The target is a putative transcriptional regulator from Sphingomonas.

Target sequence: MHQTEALTTLSALAQATRLKVLVILTGLADPGMASSDIADAVGVPRHLMSAHLAVLSKAGLVDTLKTGRTVTYTVRRNVLRELADYLAGMADSPGTSS

Starting minibinder sequence: SMLKERYKNMARKIYNILKDTFGEAFGGDIDLLLELLRMILNNMAERFGDEEKKIFEEAMDEVIKEKRAEWEAENQ

Predicted starting complex, target first:
């Protein structure tokens, strides 16, 4: 994961609603949760939730699964792992300014 | 143990990066900052064997408690 990708991912997580969404989705097994159910669980209007999920999707943090006319969202755990590895690399580089 | 102290030091460094980057973006909400830290550290630990994961989780919990206490002292 490059610095630009890490900044994009961190920017998508740096919002209270989006962080709550990911906390909920990381606690779920397949197939995740529909956007209306996520909005209800977080307590925000559905049109605002749709905007937040679009930001998370554009950042590569969530995937969609369509089953018939139902669309559910799942977290991309490999992206979270890559971010964690990037941050661990920064933490292991003492005394070097970047 | 030395392994646990290494894990705690890594967790502290990651916390400082997150605080410096997002502390103001979260409006000073320590719970959100610590939730983000926990999510990142748990993803690191998913690849660990059982004994290393237990030590890492103890280190993580101790650092989270430490940073919450520091925040409470600073926000008196």
């Amino acid at each position: 994961m490059h610095q630009t990708e890490a900044l994009t991912t961190l920017s998508a997580l740096a919002q209270a609603t989006r962080l709550k969404v990911l906390v909920i989705l990381t606690g779920l097994a397949d197939p995740g949760m529909a956007s209306s159910d996520i909005a209800d669980a977080v307590g925000v209007p559905r049109h605002l939730m749709s905007a937040h999920l679009a930001v998370l999707s554009k950042a590569g943090l969530v995937d969609t699964l369509k089953t018939g006319r139902t669309v559910t969202y799942t977290v991309r755990r490999n992206v979270l792992r890559e971010l964690a590895d990037y941050l661990a690399g920064m933490a292991d580089s003492p005394g070097t300014s970047s | 143990s030395m392994l646990k102290e290494r894990y705690k030091n890594m967790a502290r460094k990651i916390y400082n990066i997150l605080k410096d980057t997002f502390g103001e973006a979260f409006g000073g909400d320590i719970d959100l900052l610590l939730e983000l830290l926990r999510m990142i550290l748990n993803n690191m630990a998913e690849r660990f064997g059982d004994e290393e994961k237990k030590i890492f989780e103890e280190a993580m919990d101790e650092v989270i408690k430490e940073k919450r206490a520091e925040w409470e002292a600073e926000n008196q």

All structures and outcomes here are computed predictions about the binding interface, not measurements.

## Round 1: I17L+N43H

Problem: Is I17L+N43H in the binder favourable or unfavourable for binding?

Solution: Unfavourable, by prediction. In the starting binder, I17 on helix 1 rests against target M90, and N43 on helix 2 against target L80. The variant cannot be placed on the target with confidence, so there are no new contacts to explain the loss or single out either edit. The start remains the running best.

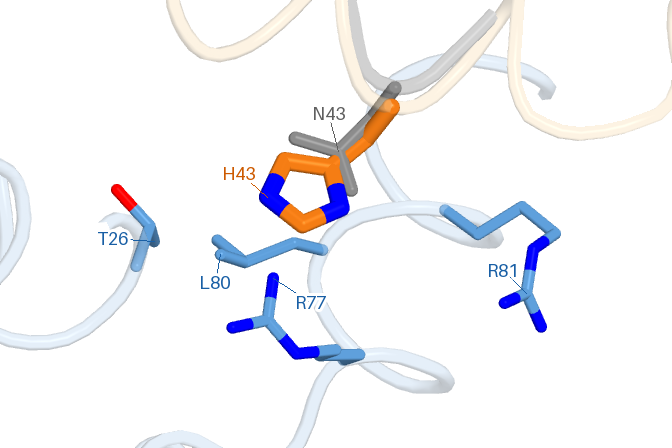
Binder edit N43H near target T26, R77, L80 and R81, with the old side chain gray, the new one orange and target residues blue. Dashes in these pictures mark polar contacts in a single prediction; the text follows the consensus of the predictions, so the two can differ.

## Round 2: M44L

Problem: Would ordering M44L give me a better binder than I have now?

Solution: Yes, a far better one is predicted. Like methionine, leucine at this helix 2 position covers target A84 and A88. Further along the helix, binder M39 gains target V23 and binder I40 gains target L83. In this background, the shorter, less flexible leucine may help the helix settle against the target. M44L becomes the running best.

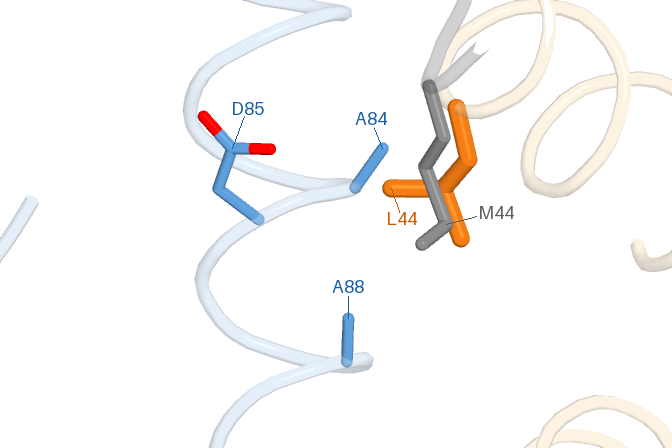
Binder edit M44L beside target A84, D85 and A88.

## Round 3: F22V+N43I

Problem: Quick sanity check on F22V+N43I: gain, loss, or wash?

Solution: A large predicted gain. On helix 1, V22 keeps phenylalanine's contacts with target L10 and A14 but gives up S11. On helix 2, N43 meets only target L80, whereas I43 also reaches R81 and A84. Binder R47 no longer sits against the similarly charged target R81, and binder M39 loses target V23.

Replacing a polar amide with a hydrophobic side chain plausibly suits this largely nonpolar patch, though the two edits' effects cannot be separated. Both carry forward.

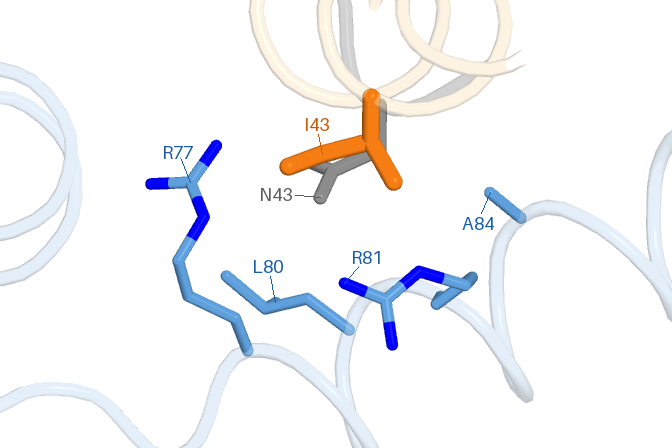
Binder edit N43I among target R77, L80, R81 and A84.

## Round 4: L18V

Problem: Should L18V be considered a downgrade from the running best?

Solution: No, it is modelled as essentially a lateral move. L18 on helix 1 leans on target L87, which the shorter valine only grazes. Binder I40 loses target L83 while binder T21 picks up target L10, perhaps compensating. The running best keeps L18.

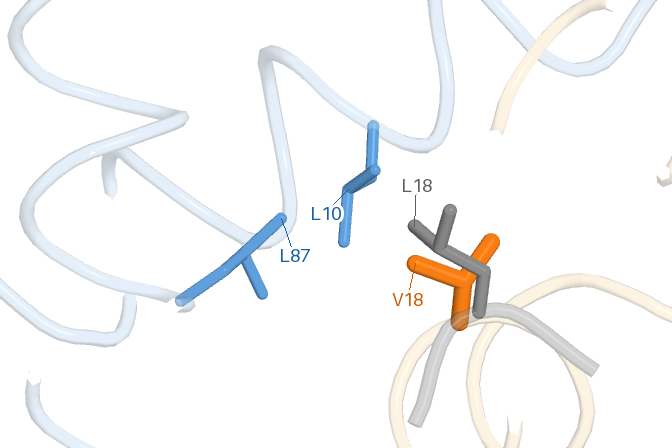
Binder edit L18V with target L10 and L87.

## Round 5: L44M+R47S

Problem: Is L44M+R47S favourable or unfavourable for binding?

Solution: Neither; the prediction looks neutral. On helix 2, M44 holds target A84 but loses A88, and S47 gives up arginine's salt bridge to target D85. Binder I40 and I43 lose target L83 and A84, respectively, while binder E46 gains a salt bridge to target R81.

That bridge may offset the losses, but the contacts do not fully explain why undoing round 2 costs so little here. Leucine's advantage may depend on its neighbours. Neither edit is kept.

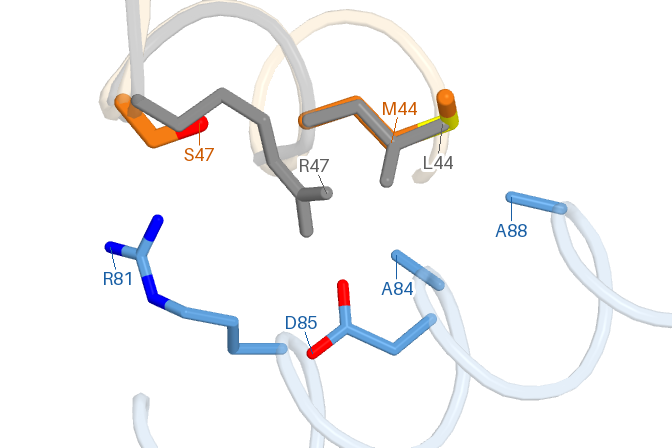
Binder edits L44M+R47S opposite target R81, A84, D85 and A88.

## Round 6: M10K+E35M

Problem: Would I get a better binder by ordering M10K+E35M?

Solution: Yes, a better binder is expected. M10 on helix 1 only brushes target A88, A91 and D92, whereas K10 forms a salt bridge with D92. On helix 2, M35 covers target L19 and V23 as glutamate does, without putting a charge against them. Binder M39 regains target V23, although binder K13 loses its hydrogen bond to the backbone of target A91.

The charge pair, the better hydrophobic match or both could be responsible. Both edits join the running best.

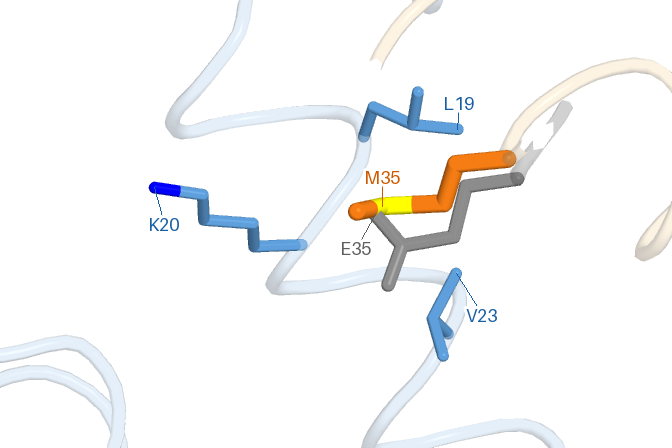
Binder edit E35M next to target L19, K20 and V23.

## Round 7: F26W+E46W

Problem: A quick check on F26W+E46W: gain, loss, or wash?

Solution: A predicted loss. F26 on helix 1 spans target A14, Q15 and L19. W26 hydrogen-bonds to the backbone of target A14 but packs against that residue alone. On helix 2, W46 lies against target R77, replacing glutamate's salt bridge. Binder I14 and A25 also lose target L87 and A14, respectively, while binder T21 gains target L10.

The new contacts apparently cannot repay the lost packing and charge pairing. Either edit could be at fault, and both are dropped.

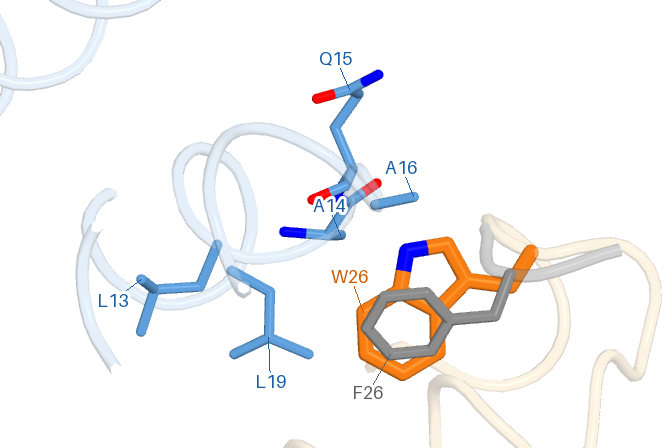
Binder edit F26W near target L13, A14, Q15, A16 and L19.

## Round 8: I14F+L18W

Problem: Does I14F+L18W count as a downgrade from the running best?

Solution: Yes, a large computed downgrade. I14 and L18 on helix 1 both touch target L87. F14 keeps that contact and extends to target A88 and A91, while W18 leaves it for target L10. Binder M39 loses target L13. Two bulky rings one turn apart may be too much for the helix to accommodate at this surface. Neither carries forward.

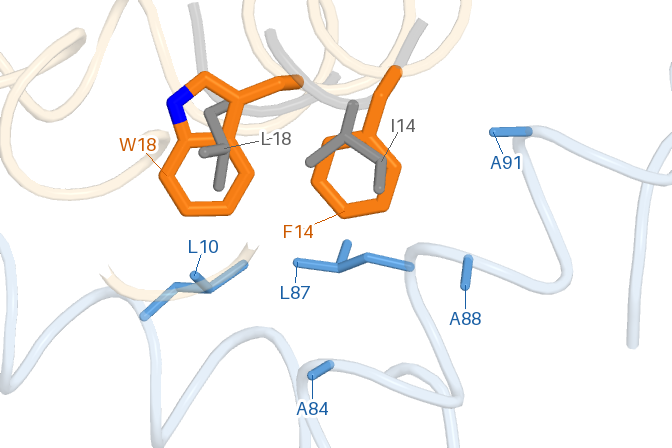
Binder edits I14F+L18W with target L10, A84, L87, A88 and A91.

## Round 9: N9Y+I43V

Problem: Does N9Y+I43V favour or disfavour binding?

Solution: Neither; it is predicted to be neutral. N9 on helix 1 has no stable partner, and tyrosine only skims target T96. V43 retains isoleucine's contacts with target L80, R81 and A84, suggesting that a smaller branched side chain can serve there. Binder K13 recovers its hydrogen bond to the backbone of target A91, without a net benefit. The running best stands.

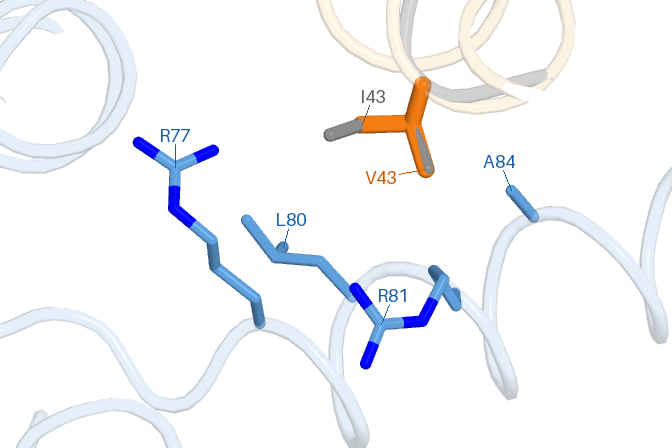
Binder edit I43V among target R77, L80, R81 and A84.

## Round 10: I14V+R47K

Problem: Would ordering I14V+R47K improve on the binder I have?

Solution: No, an equivalent binder is predicted. Trimming I14 to valine turns packing against target L87 into light contact with L87 and A91, which seems tolerable. Lysine at binder position 47 preserves the positive charge and the salt bridge to target D85. Neither edit is adopted.

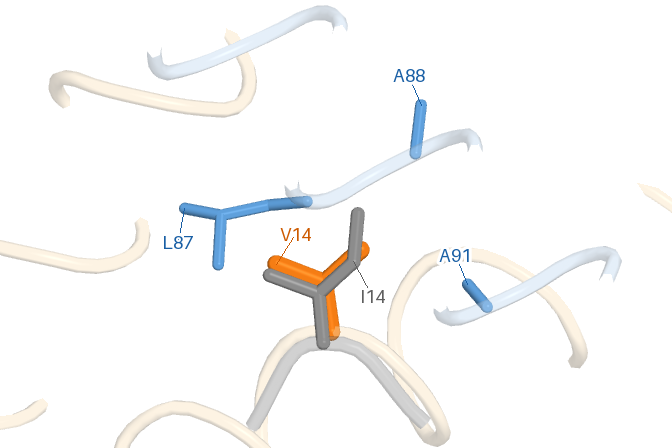
Binder edit I14V beside target L87, A88 and A91.

## Round 11: L44F

Problem: Is L44F a gain, a loss, or a wash?

Solution: A wash, as modelled. Binder L44 touches target A84 and A88, while phenylalanine touches only A88. These small alanines may leave room for a ring without offering it anything extra to grip. L44 stays.

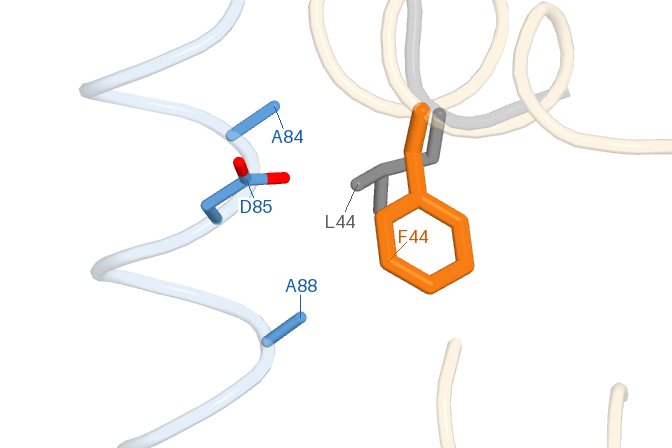
Binder edit L44F opposite target A84, D85 and A88.

## Round 12: R47E+A69K

Problem: Should we regard R47E+A69K as a downgrade from the running best?

Solution: No, the prediction is a sideways move. Reversing the charge at binder position 47 replaces the bridge to target D85 with one to target R81, leaving glutamate near the negative D85. Binder E46 loses its bridge to target R77, and binder A25 loses target A14. Position 69, on helix 3, makes no lasting target contact with either side chain. The charge pairs at this end of helix 2 appear to matter little overall. The running best is unchanged.

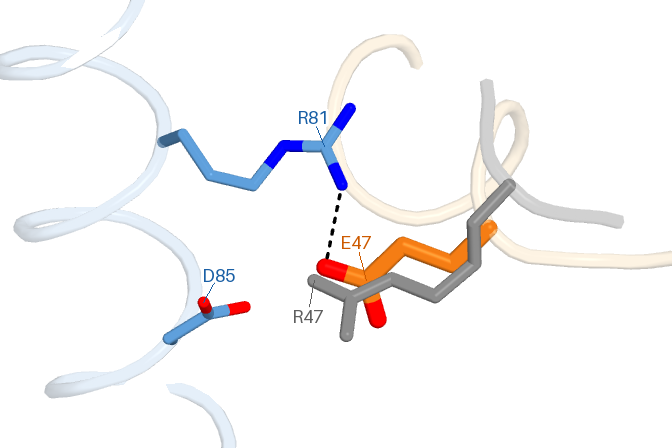
Binder edit R47E with target R81 and D85.

## Round 13: L32I+L36W

Problem: Is L32I+L36W favourable or unfavourable for binding?

Solution: Strongly unfavourable, in the prediction. On helix 2, I32 keeps leucine's contact with target A16. L36 sits against target L13 and L19, and tryptophan adds L10 and L83. Binder M35 gains target K20, but binder I14 and L18 both lose target L87, and binder F26 loses target L19.

The large ring may act as a wedge that lifts helix 1, though a contribution from L32I cannot be excluded. A side chain can gain contacts while the interface around it suffers. Both edits are discarded.

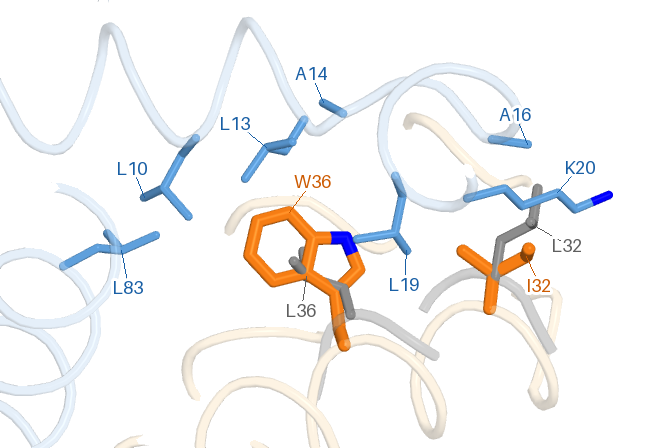
Binder edits L32I+L36W amid target L10, L13, A16, L19, K20 and L83.

## Round 14: R47E

Problem: Would ordering R47E alone give me a better binder?

Solution: No, it is expected to bind about equally well. Binder E47 puts a negative charge near target D85, where arginine forms a salt bridge, and this time no bridge to target R81 appears. Binder E46 loses its bridge to target R77, and binder M39 loses target V23. The contacts do not explain the lack of a penalty, though water may screen the charges. R47 stays.

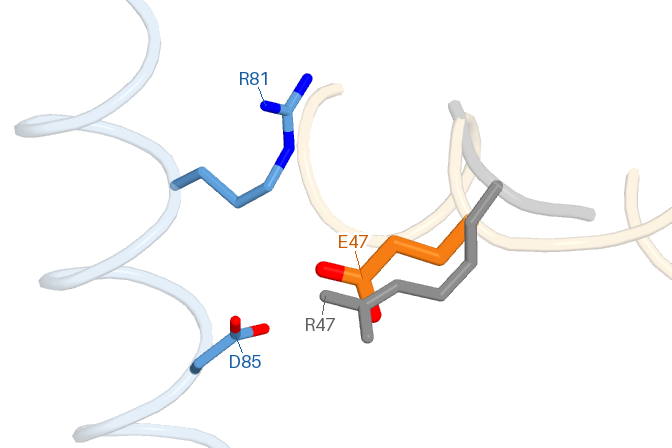
Binder edit R47E near target R81 and D85.

## Round 15: K13V+I17M

Problem: Quick sanity check on K13V+I17M: gain, loss, or wash?

Solution: A computed wash. On helix 1, V13 touches target A91 just as lysine does. M17 keeps isoleucine's contact with target M90 and exchanges A91 for L87, which binder L18 stops touching. Hydrophobic packing seems merely redistributed, and neither edit is kept.

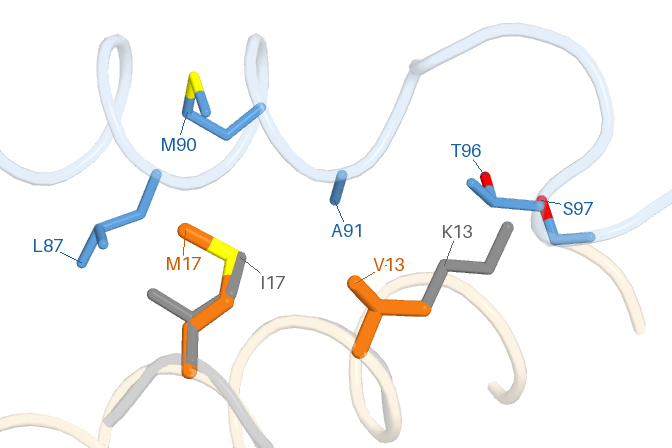
Binder edits K13V+I17M with target L87, M90, A91, T96 and S97.

## Round 16: R47V

Problem: Is R47V a downgrade from the running best?

Solution: No, it is predicted to be essentially level. Binder V47 gives up the bridge to target D85 and only grazes target R81. The backbone of binder I43 gains a hydrogen bond to that arginine, while binder I14 loses target L87. The D85 bridge again looks dispensable. The running best holds.

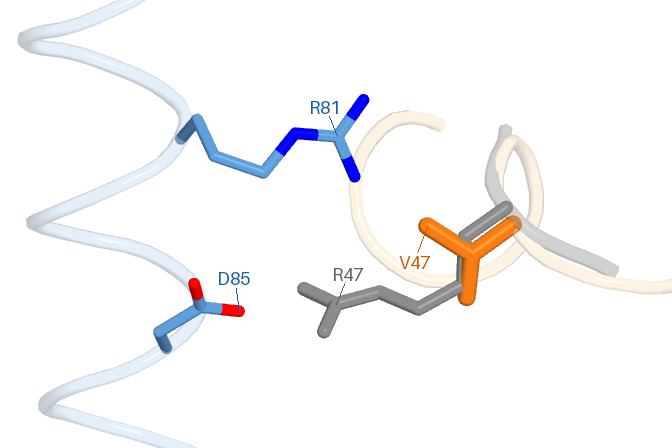
Binder edit R47V beside target R81 and D85.

## Round 17: N9D+I14V

Problem: Would N9D+I14V be favourable or unfavourable for binding?

Solution: Neither; the modelled effect is neutral. Binder position 9 has no consistent target contact as asparagine or aspartate. V14 again trades isoleucine's packing against target L87 for a light touch on L87 and A91, apparently at little cost. Neither edit carries forward.

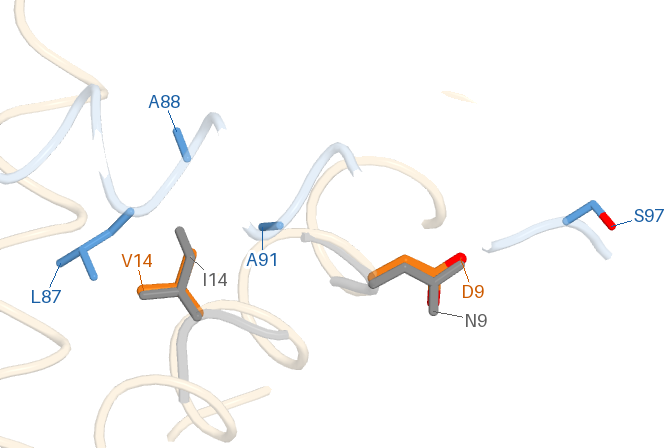
Binder edits N9D+I14V with target L87, A88, A91 and S97.

## What this target wants

The best design overall comes from round 6. It carries M10K+F22V+E35M+N43I+M44L, ranks far above the start and has a confidently predicted interface.

Final sequence: SMLKERYKNKARKIYNILKDTVGEAFGGDIDLLLMLLRMILNILAERFGDEEKKIFEEAMDEVIKEKRAEWEAENQ

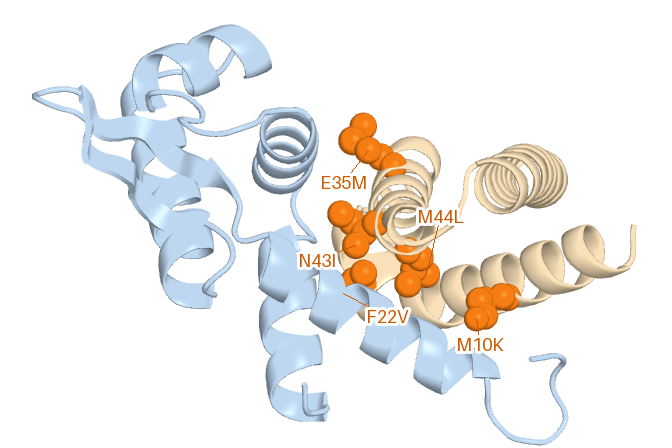
The whole final complex, with the target pale blue, the binder pale orange and side chains that differ from the start as orange spheres.

The predictions favour a broad hydrophobic face built from two helices. On binder helix 1, I14, I17 and L18 cover the target patch of L87, M90 and A91, while V22, A25 and F26 cover target L10, A14, Q15 and L19. On helix 2, L32, M35, L36 and M39 meet target L13, A16, L19, L22 and V23. Binder I40, I43 and L44 follow the target helix from L80 to A88.

Moderately sized nonpolar side chains suit most of this face. Leucine at binder position 44 has the only gain traceable to a single edit, although phenylalanine does as well in a later background. Isoleucine or valine suits position 43. V22 and M35 each belong to a favourable pair of edits, as does K10, which bridges to target D92. The charge at binder position 47 matters little, and positions 9 and 69 tolerate the edits tried.

The main thing to avoid appears to be extra bulk within the packed face. I14F+L18W and L32I+L36W are predicted to be far worse, and F26W+E46W worse, each losing existing contacts elsewhere. I17L+N43H is also disfavoured, for reasons that remain unclear. Overall, the predictions favour side chains that cover the target's nonpolar surface while letting both helices stay seated.